# A two-helix minibinder against a YokE-like PH domain protein

The target, a YokE-like PH domain-containing protein from Bacillaceae: MNEKLVKVCQKLFEEYVSKSSSPLEKKDDFDGRKELLKNITIKEGEVIKCVAPIHTGNWGVTRNGLLVATNLRIFVLFKKGVGGADVHTFYYNKIVSIDYKKTLLTSDLTISTNGDKELTLACFSSDTLANLLRNLMEEATTEKDTLQSTGLNNVVEQLEKLHNLKQSGAISEEEYSILKQKLIKS

The starting design, a 66-residue minibinder: SKYAELVEQAGRELAYKARYYRDQIKEAVREGKPERARLYLDNAIIFIEEFLEVLRQIVEAWIASQ

Co-folded model of the target and the binder:
Amino acid sequence: MNEKLVKVCQKLFEEYVSKSSSPLEKKDDFDGRKELLKNITIKEGEVIKCVAPIHTGNWGVTRNGLLVATNLRIFVLFKKGVGGADVHTFYYNKIVSIDYKKTLLTSDLTISTNGDKELTLACFSSDTLANLLRNLMEEATTEKDTLQSTGLNNVVEQLEKLHNLKQSGAISEEEYSILKQKLIKS
Amino acid sequence: SKYAELVEQAGRELAYKARYYRDQIKEAVREGKPERARLYLDNAIIFIEEFLEVLRQIVEAWIASQ
């Protein structure tokens, strides 16, 4: 078992549950769930952001689990039999929505993707967890959008358009020179 | 009535969580983990107390509406 992975996840798990307003969630047990971590591998440069206790929803046999969110993806891990695990992985760019439902006594969170895949899990603080995951999803999207809108490629495209306007006679040589100067300085 | 529906919903949620605590205690016993079994037993007791408080609030609200 990767001891660095376990140590990082234990710290984040304890931070997550210590902040809970649920007395039951505060008592959730990392040691009973930590073996699930043998089923995931973190990429070089991938950063773990959140580790939370979860379990299966109101369907079938109920099993404890872990949610492990990184800067790239969400792992949802459920215990299965002796030493087994159910492993689900959701990359942020494939998630359509993260929804929660709080009722009188229980709380669920649902991850939906573009395909037919939808996963519902139980946790005591589904609204808190959903908000954390939505923030991570927004951060991943913003990072991608920032890289795509880097100014150099945009400036080159705009200079090509400006040149074409001059060549067509739509603007004069003087107008072209002025606009080119402004575009390069921007 | 809305109160009967709330009582039914609370009962469904109790049944769901009772099954969850049963499953976790059973697993702790199979693994030979007495402290974990006690943890889930204590948590089950706390949840049942929360359920009873929810029922009390629903019943008292219904009585006040009569």

The binder laid two helices across a largely loop-built site. Helix 1 ran from the target's T103–T106 loop, past H55 and N64 on its strands, to K79. Helix 2 faced the target's P23, L24 and D29, and also reached L105. All structures and binding effects here were computed, not measured, and may be mistaken.

Each variant carried one mutation and was compared with the working design, the best found up to that point.

## Polar contacts along helix 1

Against the starting design, Q24W was predicted to make a far poorer binder. The binder's Q24 had hydrogen-bonded to the backbone of target T62 and to N64, against which it also rested. With tryptophan, no reliable bound arrangement emerged. A bulky indole probably could neither fit this polar spot nor reproduce an amide's bonds.

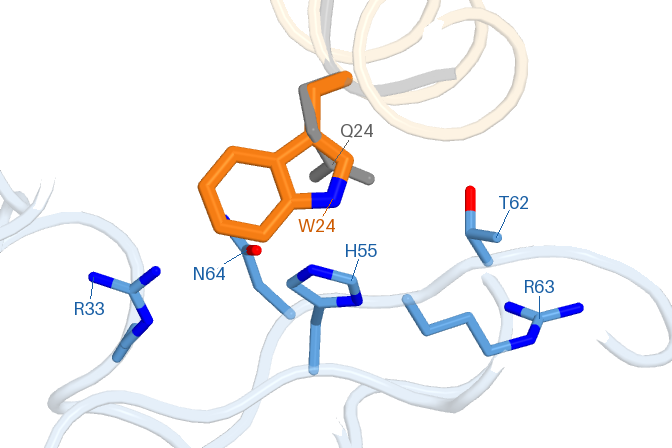
Q24W overlaid on the earlier design's pose, with the old side chain gray, the new one orange, and target residues including T62 and N64 blue. Each close-up shows one of several predicted models, with close polar atoms joined by dashes; the text follows the consensus of the predictions, so the two can differ.

K17S was flagged for a possible loss of affinity. The lysine had donated a hydrogen bond to target H55 while lying against T106 and F124, and the serine variant could not be placed with confidence. Lysine offers a hydrocarbon stem as well as a charge, and serine was probably too short to cover the same surface.

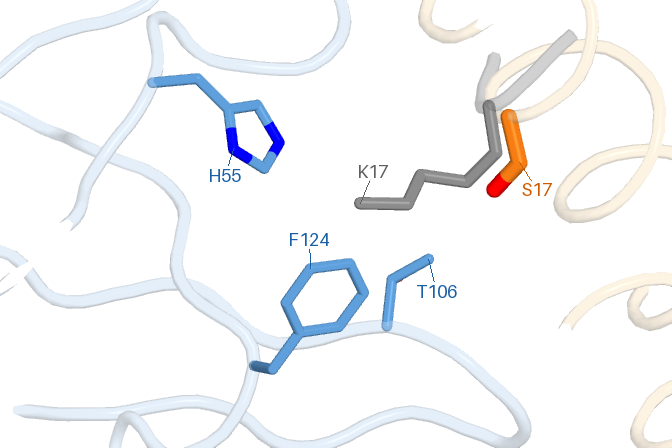
K17S beside target H55, T106 and F124.

Benchmarked against the working design, E27R ranked far lower for predicted binding. The binder's E27 had formed a salt bridge with target K79, and the variant's position on the target was uncertain. Reversing the charge presumably turned an attraction into a repulsion.

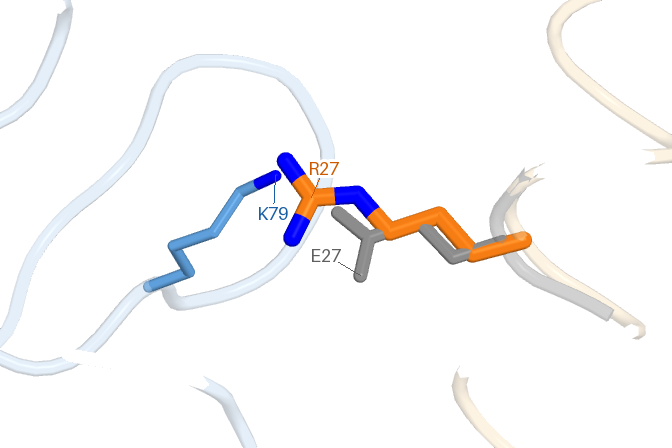
E27R near target K79, overlaid on the earlier design's pose.

E13S rendered the modelled binder much less sticky toward the target. E13 had hydrogen-bonded to target T103 and to the backbone of L104, L105 and T106, while nestling against those last three residues. Serine gave no dependable complex. A carboxylate can gather several backbone NH groups in a loop, which a short hydroxyl side chain was unlikely to manage.

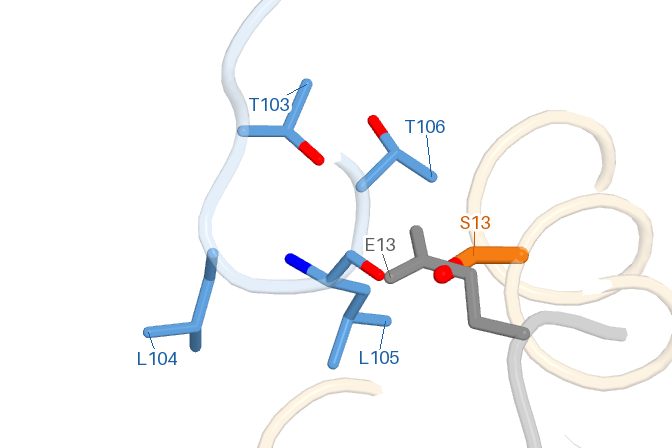
E13S at the target loop of T103, L104, L105 and T106.

With E13A, the binder likely ranked far below the working design. Again, no binding mode could be trusted. Alanine suits a helix well, so the loss more plausibly reflected the missing bonds and packing at the target loop than a weakened helix.

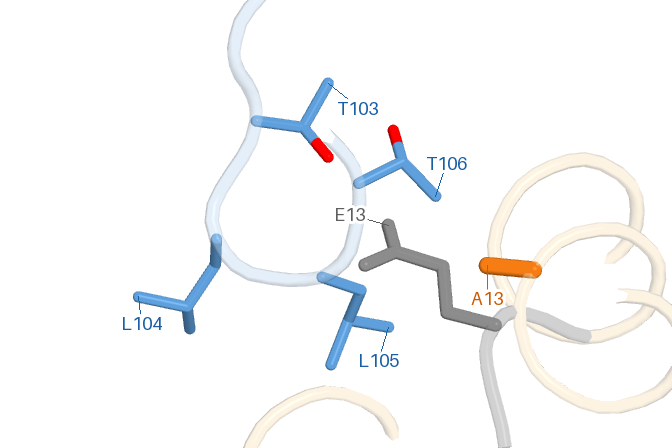
E13A facing target T103, L104, L105 and T106.

## Aromatic side chains and the charged flank

F51I, on helix 2, tended to worsen predicted binding sharply. The phenylalanine had leaned on target L105, whereas the isoleucine variant found no convincing placement. Isoleucine is also hydrophobic, but it is shorter and branches near the backbone, so it may have failed to meet the leucine.

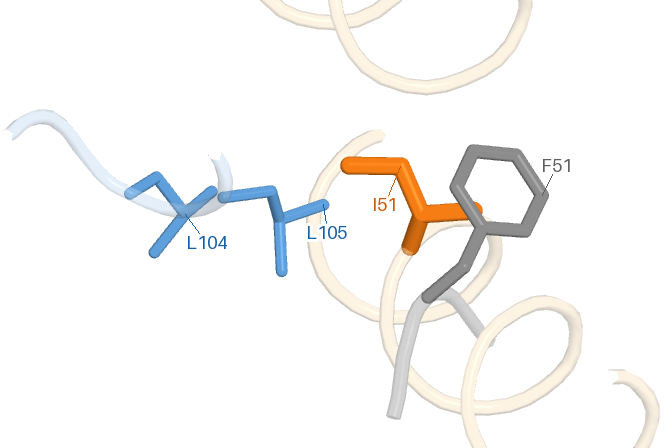
F51I beside target L104 and L105.

Y21F, on helix 1, was predicted to leave a much weaker binder. The tyrosine had only grazed target L24 and F124, yet removing its hydroxyl left the whole complex in doubt. The contacts did not explain this result.

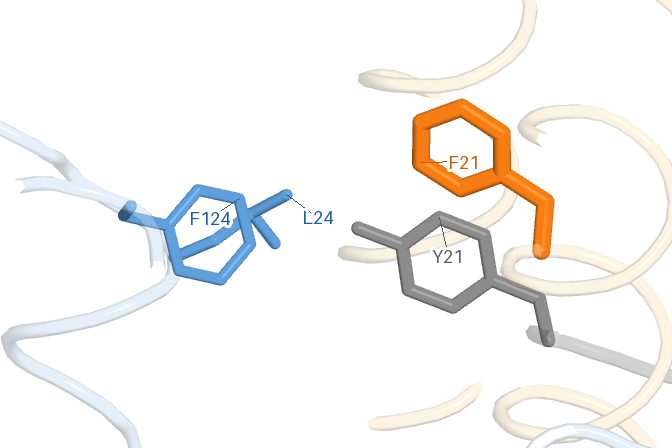
Y21F near target L24 and F124.

F51W raised a flag for a large possible drop in affinity. Tryptophan kept an aromatic ring at the position that had met target L105, but yielded no credible docking. Since both a smaller and a larger hydrophobic residue fared badly, the position appeared to depend on the particular shape of phenylalanine.

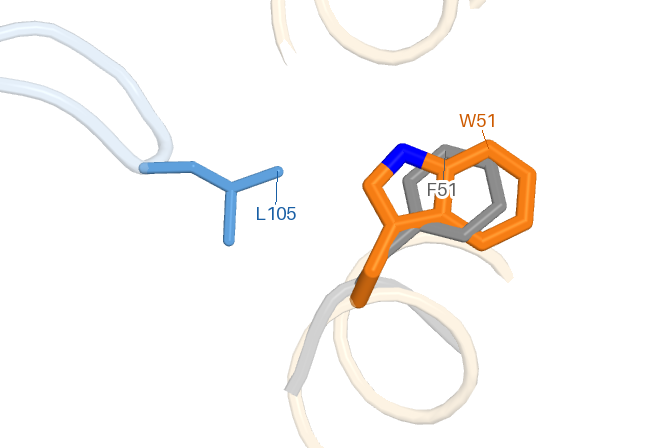
F51W near target L105, overlaid on the earlier design's pose.

The Y20Q variant fell far behind the working design in predicted binding. The binder's Y20 had pressed against target H55 and hydrogen-bonded to N64, and the variant's bound geometry remained unresolved. Glutamine can also form hydrogen bonds, which suggested that the flat ring, or its precise placement of the hydroxyl, was what mattered.

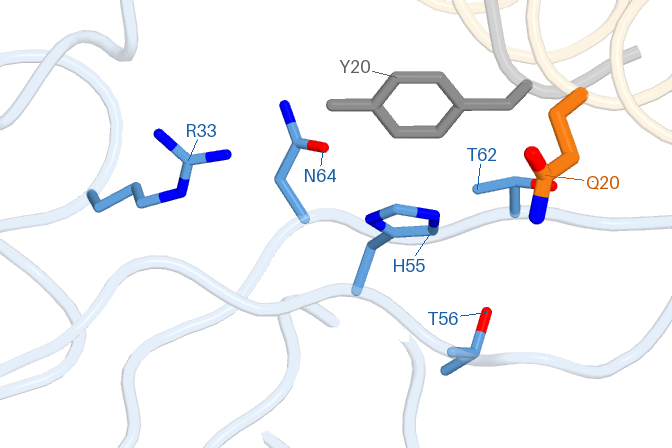
Y20Q among target residues including H55, T62 and N64.

R36Y made the binder far less adherent in the model. R36, on helix 2, had formed a salt bridge with target D29, and no well-defined complex was obtained with tyrosine. A stiff, neutral ring probably suited the acidic stretch around target D29 and D31 less well than a flexible cation.

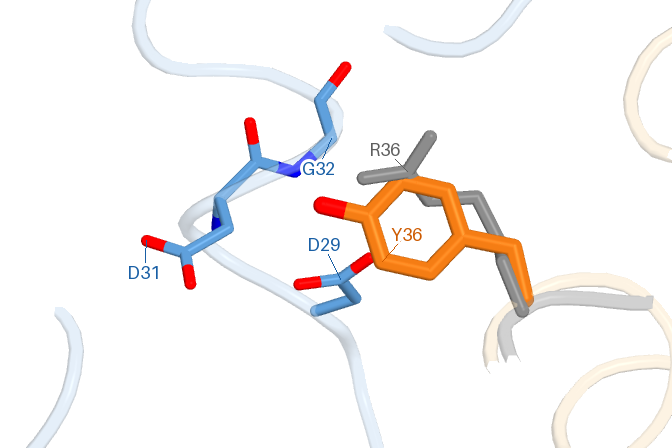
R36Y near target D29, D31 and G32, overlaid on the earlier design's pose.

## Helix 1 from the T103–T106 loop to K79

E13Q likely placed the binder far beneath the working design. Glutamine nearly matches the shape of the glutamate that had gripped target T103 through T106, yet it too produced no trustworthy complex. It lacks the charge and trades one accepting oxygen for a donating NH2. Taken with the serine and alanine variants, this pointed to the carboxylate itself as the requirement.

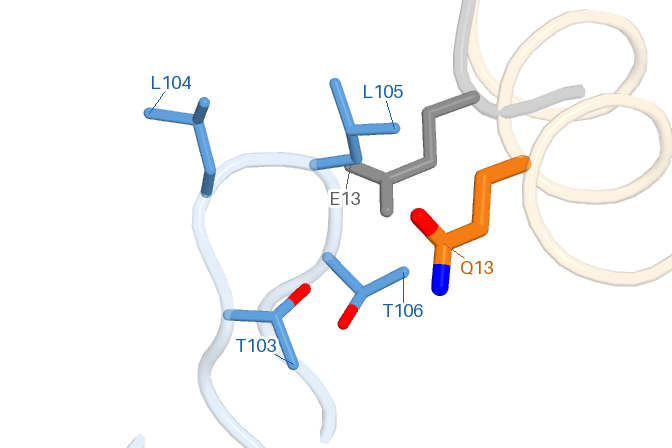
E13Q against target T103, L104, L105 and T106.

Q24N tended to erode computed binding severely. Asparagine retained the amide that had bonded to target T62 and N64, but on a side chain one methylene shorter, and the variant could not be positioned reliably. The right functional group apparently also needed the right reach.

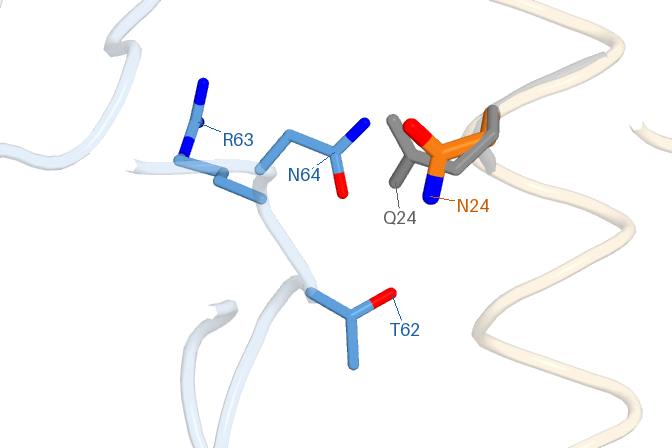
Q24N near target T62, R63 and N64, overlaid on the earlier design's pose.

Against the working design, K17L was predicted to make a better binder. Leucine gave up the lysine's hydrogen bond to target H55 and its contact with T106, kept F124, and added L105. The binder's Y16 now hydrogen-bonded to H55, and its I46 reached target P23. On the other side of the ledger, binder L6 and F47 lost contact with target L104 and L105 respectively, and binder R36 came close to the like-charged target K79.

The series of serine, lysine and leucine suggested that position 17 rewarded nonpolar bulk. Leucine could cover the hydrophobic patch without bringing a charge into it. K17L was carried into the working design.

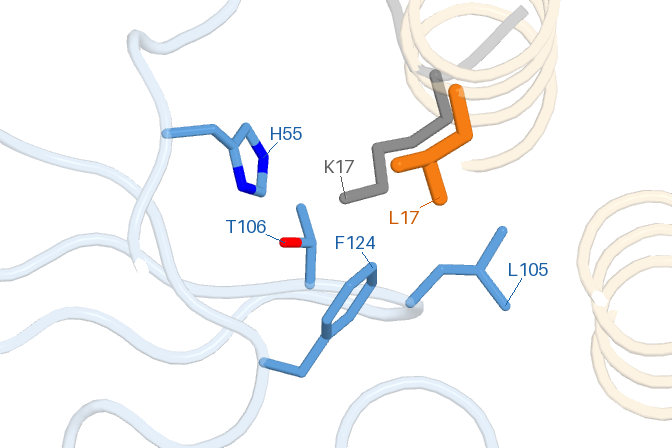
K17L among target H55, L105, T106 and F124.

E27K, made on this new background, was flagged for a steep possible fall in affinity. Glutamate had offered a complementary charge to target K79, and the lysine variant had no clear mode of binding. Both basic replacements thus behaved alike, consistent with repulsion from the target's lysine. The working design kept E27.

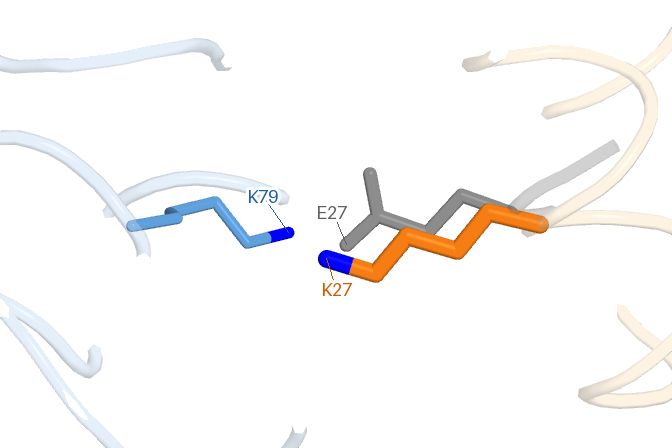
E27K near target K79, overlaid on the earlier design's pose.

## The P23–L24 loop and the contact with N64

Compared with the working design, E50R ranked higher for predicted binding. Arginine lay against target P23, just as glutamate had, so the local contact did not explain the gain. The differences appeared further along helix 2. Binder Y40 gained a hydrogen bond to target D29, binder L39 met K26, and binder R36 gave up its salt bridge to D29 while coming to rest on G32.

A small shift of the helix may have been responsible. The result also implied that R36 did not need D29 specifically as its partner. E50R joined K17L in the working design.

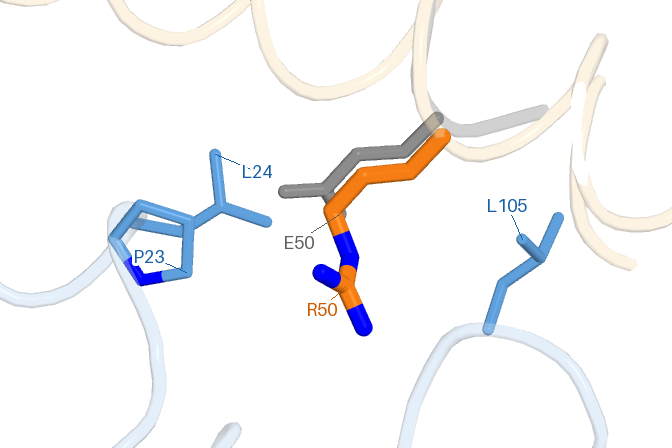
E50R with target P23, L24 and L105.

Q24A rendered the binder much less sticky in the computation. In the working design, Q24 still hydrogen-bonded to target N64, which alanine only brushed. Binder D23 also lost its bond to the target T62 backbone, and binder L39 and N43 lost their contacts with K26. New contacts, from binder Y16 to H55, Y20 to R33 and R36 to D29, evidently did not compensate. Like tryptophan and asparagine, alanine seemed unable to replace a correctly positioned glutamine amide, and Q24 was retained.

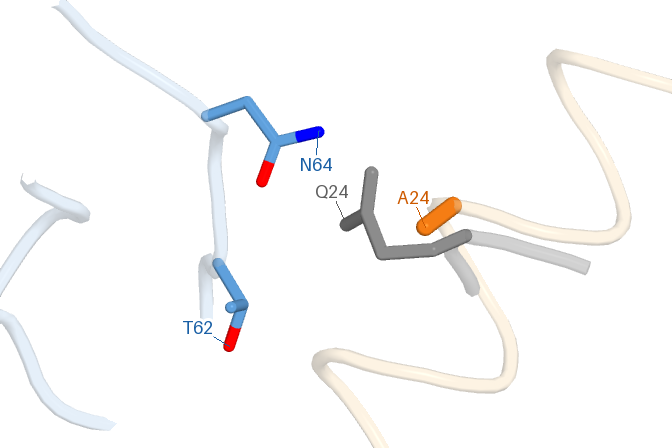
Q24A facing target T62 and N64.

With F47L, the binder likely ranked above the working design. By this stage F47, on helix 2, again rested against both target L24 and L105, and leucine made only glancing contact with either. Binder D23 lost its bond to the target T62 backbone, and binder L39 parted from K26. These losses did not account for an improvement, although a smaller side chain may have relieved crowding. F47L was kept.

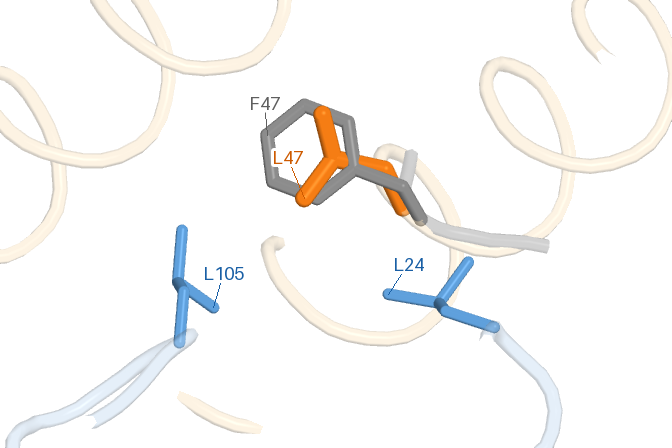
F47L near target L24 and L105.

## The assembled interface

The best design combined K17L, E50R and F47L: SKYAELVEQAGRELAYLARYYRDQIKEAVREGKPERARLYLDNAIILIERFLEVLRQIVEAWIASQ

It was predicted to bind far better than the starting design, with a confidently modelled interface. On helix 1, E13 still held the target loop, L17 covered target L105, T106 and F124, and Y20 and Q24 both bonded to target N64. On helix 2, Y40 bonded to target D29 and N64, N43 bonded to K26 and the L24 backbone, and R36 paired with D31 while remaining near K79. The original salt bridge between binder E27 and target K79 was no longer evident.

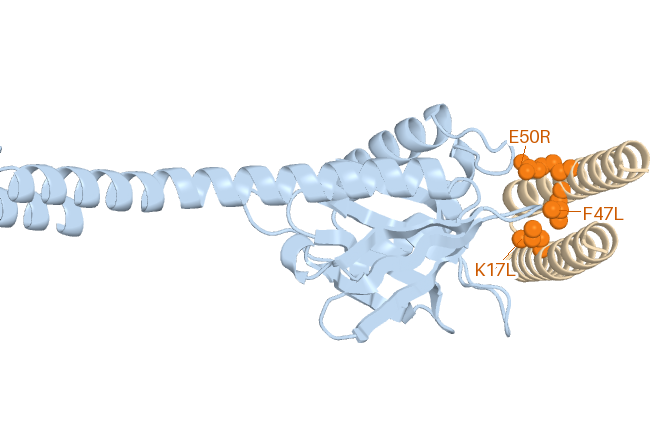
The final complex, with the target pale blue, the binder pale orange, and side chains that differ from the start as orange spheres.

## What the target wants from a binder

The predictions favored precisely placed polar anchors: glutamate at binder position 13 for the backbone of the target's T103–T106 loop, glutamine at 24 for target N64, and tyrosine at 20 to lie on target H55 while bonding to N64. Even the close substitutes E13Q and Q24N fared badly.

At the target's hydrophobic patch of L105 and F124, they favored leucine at binder position 17 and, against L105, phenylalanine at 51. Leucine at 47, arginine at 50 and tyrosine at 21 were also preferred, for reasons the contacts left unclear. Arginine at 36 suited the target's acidic stretch better than tyrosine did.

The changes to avoid, by the same predictions, were a positive charge at binder position 27 near target K79, a very small side chain at 17, and a change of size in either direction at 24 or 51.